# Design review: an antibody Fv against a nuclear receptor domain

Target sequence: EDLDELCPVCGDKVSGYHYGLLTCESCKGFFKRTVQNNKRYTCIENQNCQIDKTQRKRCPYCRFQKCLSVGMKLEVQCQCSSS

Starting Fv: VH: QVQLQESGPGLVAPSQSLSITCTVSGFSLTSYSVNWVRQPPGKGLEWLGMIFSDGSTNYNSALKSRLSISKDNSKSQVFLKMNSLHTDDTARYYCAREEGDALDYWGQGTTVTVSS VL: DIVLTQSPASLSASVGETVTITCRASGNIYNDLAWYQQKQGKSPQLLVYYANKLQDGVPSRFSGSGSGTQYSLKINSLQPDDFGSYYCQHDDEGITFGGGTKLEIK

Predicted starting complex, target first:
Amino acid sequence: EDLDELCPVCGDKVSGYHYGLLTCESCKGFFKRTVQNNKRYTCIENQNCQIDKTQRKRCPYCRFQKCLSVGMKLEVQCQCSSS
Amino acid sequence: QVQLQESGPGLVAPSQSLSITCTVSGFSLTSYSVNWVRQPPGKGLEWLGMIFSDGSTNYNSALKSRLSISKDNSKSQVFLKMNSLHTDDTARYYCAREEGDALDYWGQGTTVTVSS
Amino acid sequence: DIVLTQSPASLSASVGETVTITCRASGNIYNDLAWYQQKQGKSPQLLVYYANKLQDGVPSRFSGSGSGTQYSLKINSLQPDDFGSYYCQHDDEGITFGGGTKLEIK
């Protein structure tokens, strides 16, 4: 399959439709781990770190905020998400 | 065409410092992160730390106080420095390029022996 | 902090056999796991990333599987060149490797 689309979080190659968006495998896994394990991150900068495929791991706080800002969501089959 | 090559001192005395240079080709250090990994003789792999494309770093917390990673983008070189060496630091030291949350190309490694 | 435990620590097998090596994570790692092969005297080489995606150039007789805390590397039809050590890896704010599995010729 010829996928020329880029992950809206980090710009890496899209691997498929995940959590309502076309994203890469890295951001798919990161988002799910963060939400499912209720992870909390802090940013040691000004909460505006650049997220791209070469630096996406540098600041998990800003990476997660960008996941949310581009519309990533976990869906639950029997319950609608309230937040 | 992607290559990484480590160059280090070979033999170093305890309590001294280790400096290793990783020279890369076939890719730009402004486009990829580079990781350092070591392997003591007959043992497994231990991550030491990494340097991001923008020059910021992340280190193994157990070794953080003794490690410093830096680079020179124009020379395509990444540097590892480790202070206060012990004989337990005897190992083969590797640099490796990061792609897709994995290390897709590795150097051949350089052996460092810490001995009196 | 995630700990990866590989099993077995070593195994012996004959050319043509199928073997499976396992990697257990101390917590759910959501398929963010890589596998490496290290032939004796050589550098590690990436085989599998994201649990089940084969690196370019790796023979299809290698395959990764698993989910949650349990992951496996399967090698079908062992070739002489497959003997060596295998490591799993997870990366979550730093890289962790499993302890390794040595695959020896019987």

The target came from a nuclear receptor domain-containing protein of Euteleostomi. The site was strongly basic, with Lys32, Arg33, Arg56, Lys57 and Arg58 on helices, Lys39 and Lys53 on loops, and polar residues such as Ser26, Gln36, Thr54 and Gln55 among them.

Residues labelled VH or VL belong to the binder, and all others to the target. Numbering is sequential along each chain and follows no antibody scheme. Each candidate was built on and compared with the best design so far, called the baseline. All structures and binding effects were computed, and none was tested experimentally.

## VH phenylalanine 52 to aspartate

VH Phe52, in CDR-H2, lay against target Gln55, Lys57 and Arg58. With aspartate there, the binder was predicted to bind more loosely, and the baseline stood. No reliable pose emerged. A negative charge apparently could not replace the ring's broad contact with those long side chains.

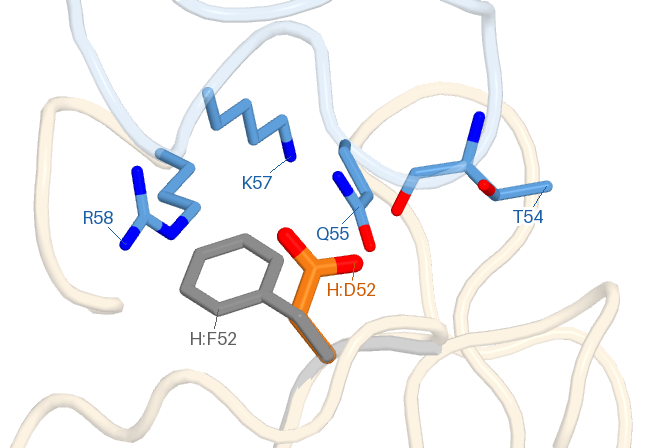
VH phenylalanine 52 to aspartate, overlaid on the earlier design's pose near Gln55, Lys57 and Arg58, with the old side chain gray, the new one orange and target residues blue. In every panel, a dashed line is a polar contact in that particular model; a bond that most other predictions lack is treated as absent in the text.

## VL tyrosine 30 to glutamate

VL Tyr30, in CDR-L1, rested on target Lys32, Arg33 and Gln36. Glutamate gave a predicted gain in binding and entered the baseline. It lost Gln36 but still touched both basic residues and formed a salt bridge with Lys32. That charge pairing probably outweighed the loss of the ring.

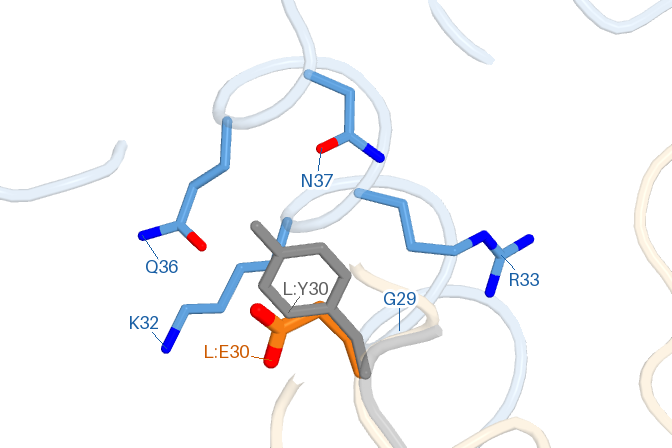
VL tyrosine 30 to glutamate, with target Lys32, Arg33 and Gln36.

## VH aspartate 101 to glutamine

VH Asp101, in CDR-H3, hydrogen-bonded to target Ser26 and formed salt bridges with Arg56 and Lys57. Modelled binding moved sharply downward with glutamine, and the change was dropped. The complex could not be placed with confidence. Glutamine is longer and neutral, so both fit and charge pairing may have suffered.

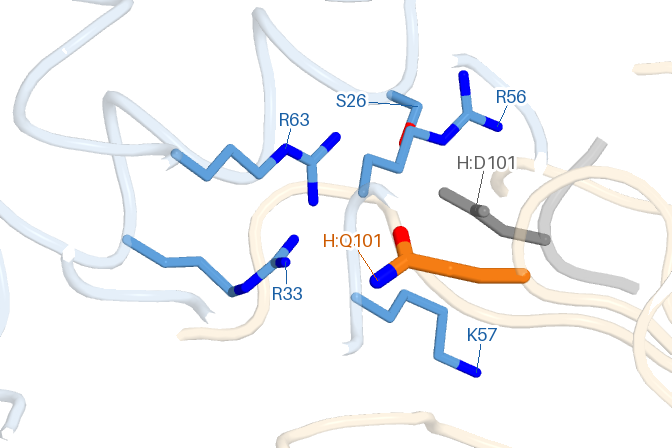
VH aspartate 101 to glutamine, with target Ser26, Arg56 and Lys57.

## VH phenylalanine 52 to proline

Proline replaced the VH ring that spanned target Gln55, Lys57 and Arg58. The predicted outcome was a loss of affinity, so phenylalanine stayed. VH Pro52 reached only Gln55, suggesting that it was too compact to cover the two basic side chains.

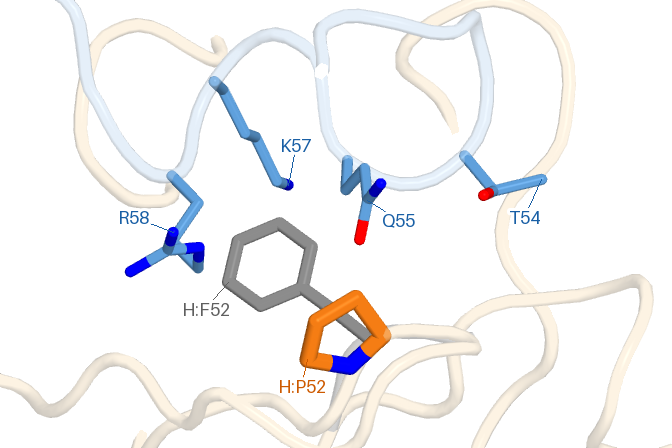
VH phenylalanine 52 to proline, with target Gln55, Lys57 and Arg58.

## VL aspartate 32 to tryptophan

VL Asp32, in CDR-L1, sat against target Arg33 in a salt bridge. Computed binding suffered badly with tryptophan, which was discarded. There was no dependable pose to inspect, but the large indole may have crowded the target helix carrying Arg33.

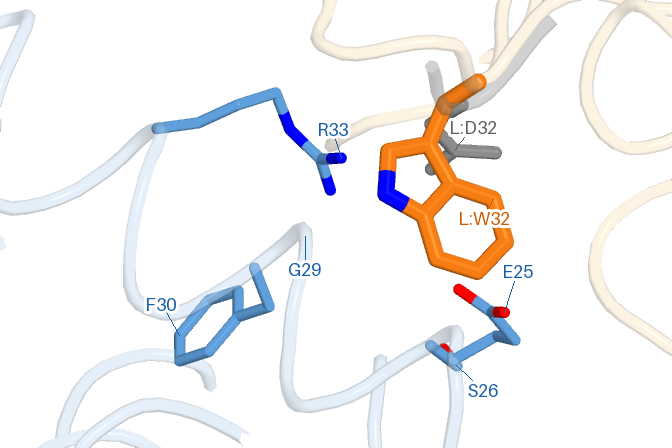
VL aspartate 32 to tryptophan, with target Ser26, Gly29, Phe30 and Arg33.

## VH aspartate 101 to proline

This candidate put proline in place of the VH aspartate linking target Ser26, Arg56 and Lys57. It was expected to bind far more loosely and was set aside. Its pose was uncertain. Proline offers neither charge nor side-chain hydrogen bonds, and it may also have distorted CDR-H3.

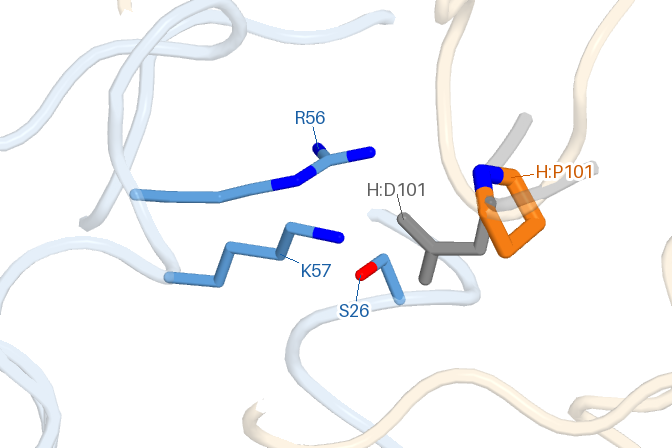
VH aspartate 101 to proline, with target Ser26, Arg56 and Lys57.

## VL asparagine 28 to threonine

VL Asn28, in CDR-L1, hydrogen-bonded to target Gln36 and made a backbone hydrogen bond with Asn37. Threonine gave roughly equal predicted binding, and the baseline was kept. Both bonds survived, which may explain the tolerance. Added packing against Arg33 and Gln36 brought no evident benefit.

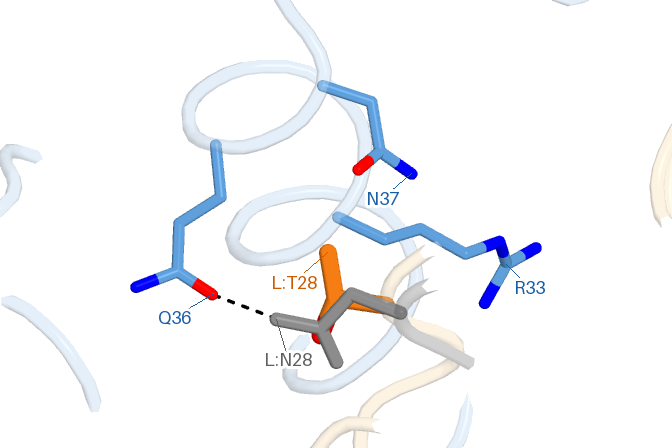
VL asparagine 28 to threonine, with target Arg33, Gln36 and Asn37.

## VL aspartate 32 to serine

Serine replaced the VL aspartate paired with target Arg33. Modelled binding moved neither clearly up nor down, so aspartate remained. VL Ser32 only grazed Arg33. The salt bridge therefore seemed dispensable, pointing to bulk as tryptophan's problem.

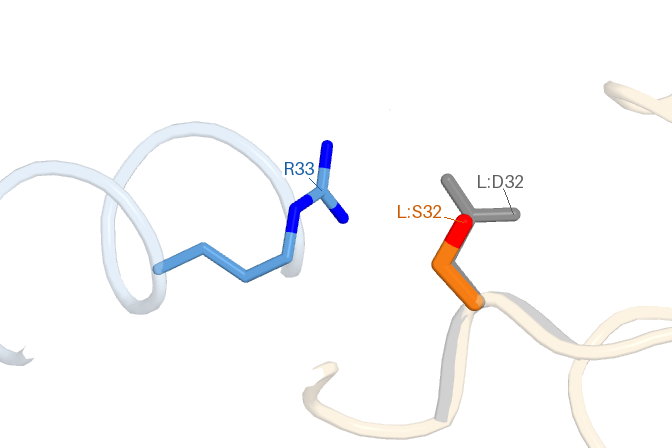
VL aspartate 32 to serine, with target Arg33.

## VH serine 56 to glutamate

VH Ser56, in CDR-H2, touched target Arg58 and hydrogen-bonded to it. Glutamate brought a predicted loss of affinity and was not kept. It still lay against Arg58, but lost the hydrogen bond and made no salt bridge. The longer side chain probably placed its charge poorly.

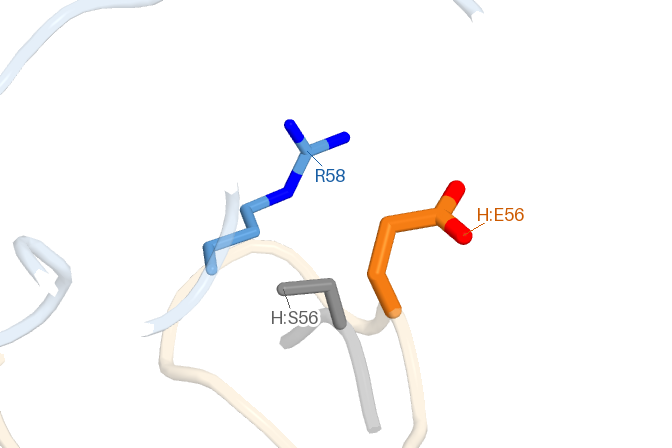
VH serine 56 to glutamate, with target Arg58.

## VH serine 31 to asparagine

VH Ser31, in CDR-H1, only brushed target Thr54. Computed binding was essentially unaffected by asparagine, and the baseline stood. The new contact was just as marginal, suggesting that neither residue contributed much at this edge.

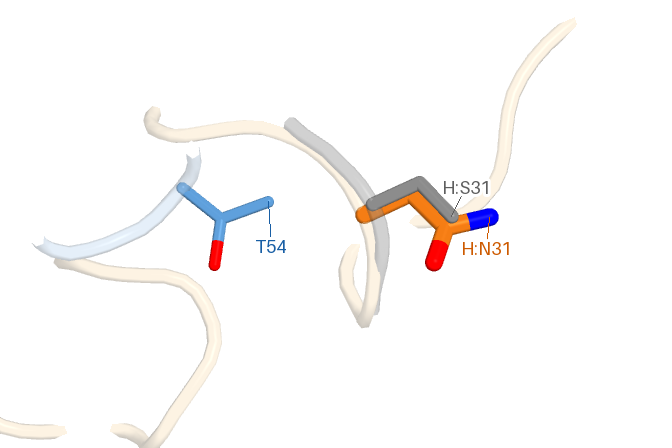
VH serine 31 to asparagine, with target Thr54.

## VH aspartate 54 to tyrosine

VH Asp54, in CDR-H2, rested against target Gln55 and had also paired with Arg58 in the starting model. With tyrosine, the binder was predicted to bind much more loosely, so aspartate stayed. No trustworthy pose was found. Added bulk or lost charge could have been responsible.

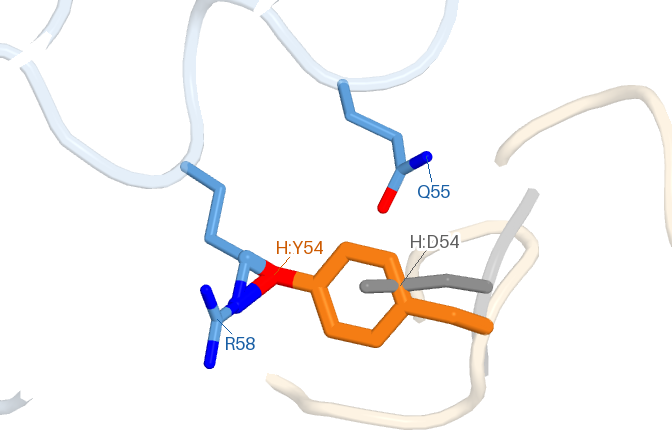
VH aspartate 54 to tyrosine, with target Gln55 and Arg58.

## VH serine 53 to glycine, VH glycine 100 to lysine and VL glutamate 30 to tyrosine

VH Ser53, in CDR-H2, hydrogen-bonded to target Thr54, while VH Gly100, in CDR-H3, had no consistent target contact. VL Glu30 touched Arg33 and paired with Lys32. Together, the three changes gave a predicted loss against the baseline, and none was retained.

VH Gly53 hardly reached Thr54, and VH Lys100 found no stable partner while adding positive charge against a basic target. VL Tyr30 regained Gln36 but gave up the salt bridge. That reversal undid an earlier gain and plausibly contributed, though the share of each change was unresolved.

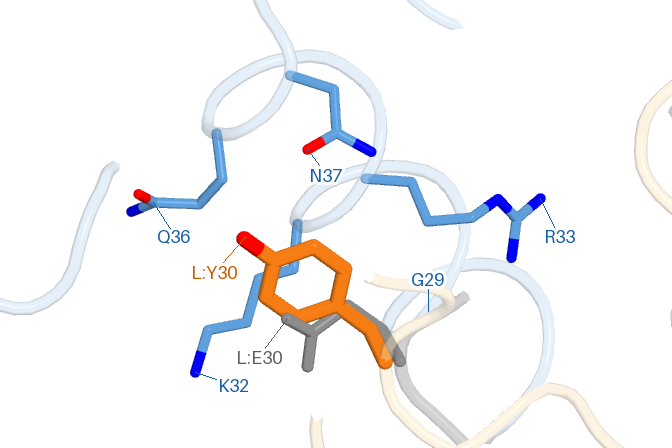
VL glutamate 30 to tyrosine, with target Lys32, Arg33 and Gln36.

## VH serine 53 to tyrosine

Here tyrosine replaced the VH serine that hydrogen-bonded to target Thr54. Modelled binding fell steeply, leaving the baseline in place. The binder's position was unresolved, but a close approach suited to a small hydroxyl may have left no room for a ring.

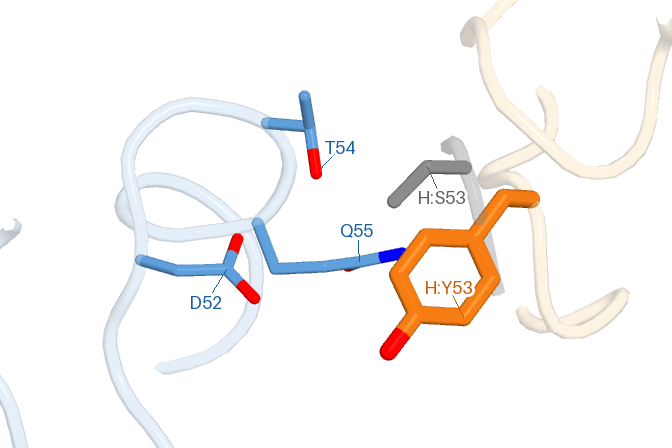
VH serine 53 to tyrosine, with target Asp52, Thr54 and Gln55.

## VL asparagine 28 to tyrosine

Tyrosine replaced the VL asparagine bonded to target Gln36 and Asn37. The predicted outcome was a gain of affinity, and this candidate became the baseline.

VL Tyr28 lost the hydrogen bond to Gln36, kept the backbone bond with Asn37 and lay against both residues. Elsewhere, VL Glu93 gained a salt bridge with target Lys39. The ring may have helped by covering both amide residues, which threonine had not done.

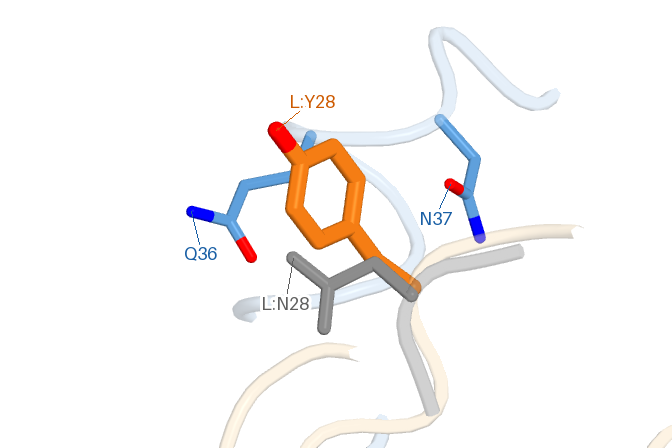
VL asparagine 28 to tyrosine, with target Gln36 and Asn37.

## VH aspartate 101 to asparagine

Asparagine, similar in shape but neutral, replaced the VH aspartate engaging target Ser26, Arg56 and Lys57. Computed binding suffered heavily, and the change was dropped.

VH Asn101 hydrogen-bonded to Ser26 and Arg56, but both salt bridges were gone. VL Asp32 also lost its packing on Arg33, and new contacts from VH Met50 to Lys57 and VL Glu30 to Gly29 did not compensate. With shape and hydrogen bonding largely preserved, the missing charge was the likeliest cause.

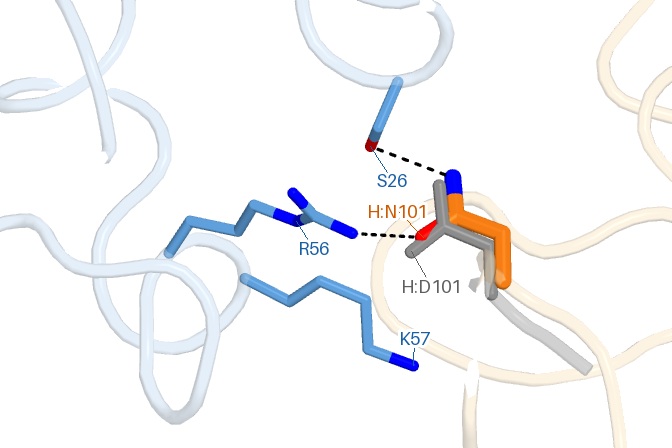
VH aspartate 101 to asparagine, with target Ser26, Arg56 and Lys57.

## VH aspartate 101 to tyrosine

This candidate placed tyrosine where VH Asp101 met target Ser26, Arg56 and Lys57. It was expected to bind far more weakly and was not carried forward. No convincing pose resulted. Like the other replacements here, it removed the negative charge, and its bulk may have added to the cost.

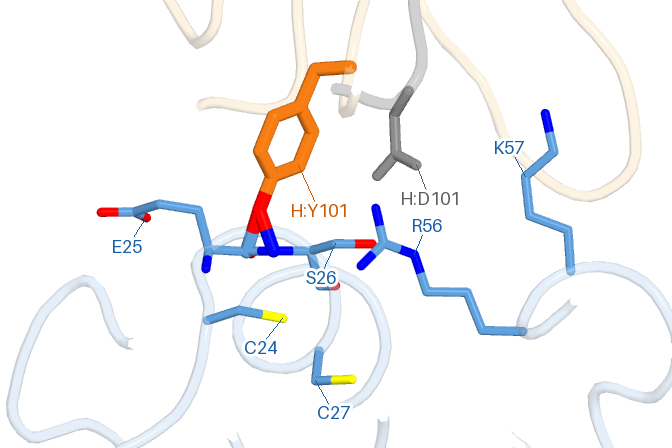
VH aspartate 101 to tyrosine, with target Glu25, Ser26, Arg56 and Lys57.

## VH phenylalanine 52 to isoleucine

Isoleucine replaced the VH ring lying across target Gln55, Lys57 and Arg58. The prediction was a loss relative to the baseline, which kept phenylalanine.

VH Ile52 touched Gln55 and Arg58 but missed Lys57. VL Asp91 also lost its packing on Lys57, as did VH Asp54 on Gln55, although backbone hydrogen bonds appeared between VH Ser53 and Thr54 and between VL Asp91 and Arg33. Hydrophobicity alone seemed insufficient without the ring's breadth.

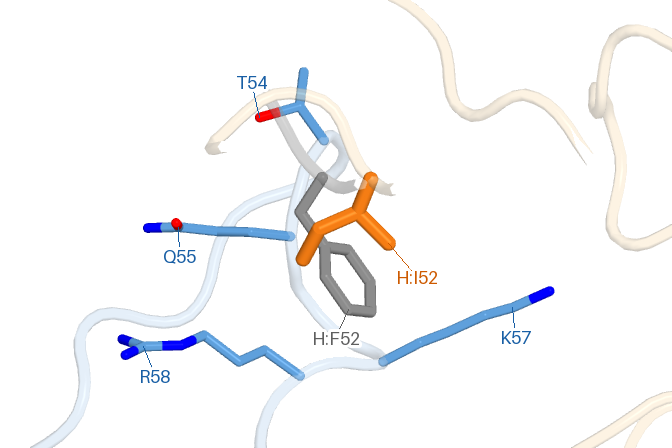
VH phenylalanine 52 to isoleucine, with target Gln55, Lys57 and Arg58.

## VH serine 33 to asparagine, VH threonine 57 to alanine and VL aspartate 32 to serine

VH Ser33, in CDR-H1, hydrogen-bonded to the backbone of target Thr54. VH Thr57, in CDR-H2, had no lasting target contact, and VL Asp32 paired with Arg33. With the three changes, modelled binding moved upward, and all entered the baseline.

VH Asn33 kept the hydrogen bond and also packed against Thr54. VH Ala57 made no regular contact, and VL Ser32 scarcely met Arg33. Packing appeared between VH Ser53 and Thr54 and between VH Met50 and Lys57. Meanwhile, VL Glu30 lost contact with Arg33, and the salt bridges from VH Asp101 to Lys57 and VL Glu93 to Lys39 disappeared.

A closer fit around Thr54 may have helped. The VL change had been neutral alone on an earlier baseline, but neither VH change was isolated, so the credit belonged to the set.

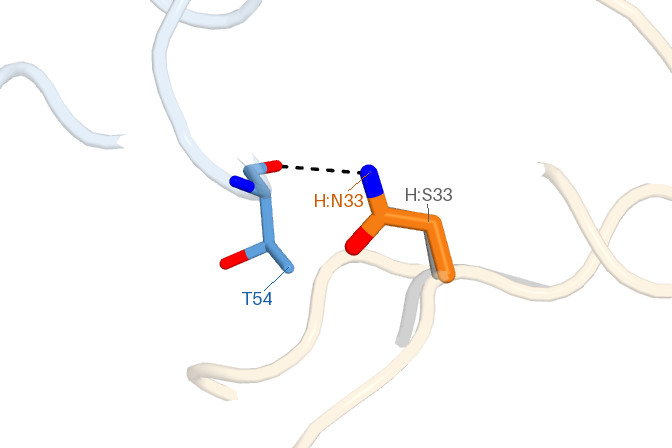
VH serine 33 to asparagine, with target Thr54.

## The final design

Best design overall: VH: QVQLQESGPGLVAPSQSLSITCTVSGFSLTSYNVNWVRQPPGKGLEWLGMIFSDGSANYNSALKSRLSISKDNSKSQVFLKMNSLHTDDTARYYCAREEGDALDYWGQGTTVTVSS VL: DIVLTQSPASLSASVGETVTITCRASGYIENSLAWYQQKQGKSPQLLVYYANKLQDGVPSRFSGSGSGTQYSLKINSLQPDDFGSYYCQHDDEGITFGGGTKLEIK

This design carried VH Asn33 and Ala57 with VL Tyr28, Glu30 and Ser32. It was predicted to bind far better than the starting Fv, with moderate confidence in the modelled interface.

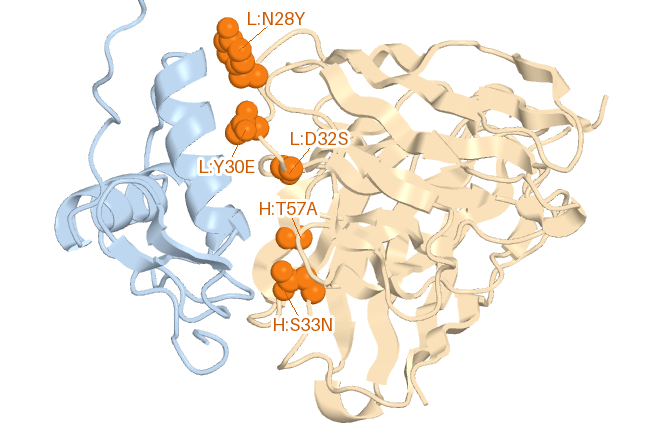
The whole final complex, with the target pale blue, the binder pale orange and side chains that differ from the start as orange spheres.

## What this target wants from a binder

The predictions favored well-placed acids. The clearest was VH Asp101, held by target Ser26 and Arg56, where every neutral replacement was very costly. VL Glu30 suited Lys32. The final model also paired VH Asp54 with Arg58, VH Glu98 and VL Asp91 with Lys57, VH Glu99 with Lys53, and VL Asp92 with Arg33 and Lys39, though only VH Asp54 among these was varied.

They also favored aromatic rings at VH 52, across Gln55, Lys57 and Arg58, and at VL 28, against Gln36 and Asn37. Compact hydrogen-bonding residues suited VH 33 and 53 beside Thr54, and VH 56 beside Arg58. VL 32 accepted either aspartate or serine.

The models argued against neutralizing VH 101, giving up the ring at VH 52, or putting large aromatics at VH 53, VH 54 or VL 32. Nor did they reward negative charge everywhere: acids at VH 52 and 56 lowered predicted binding despite the basic residues nearby.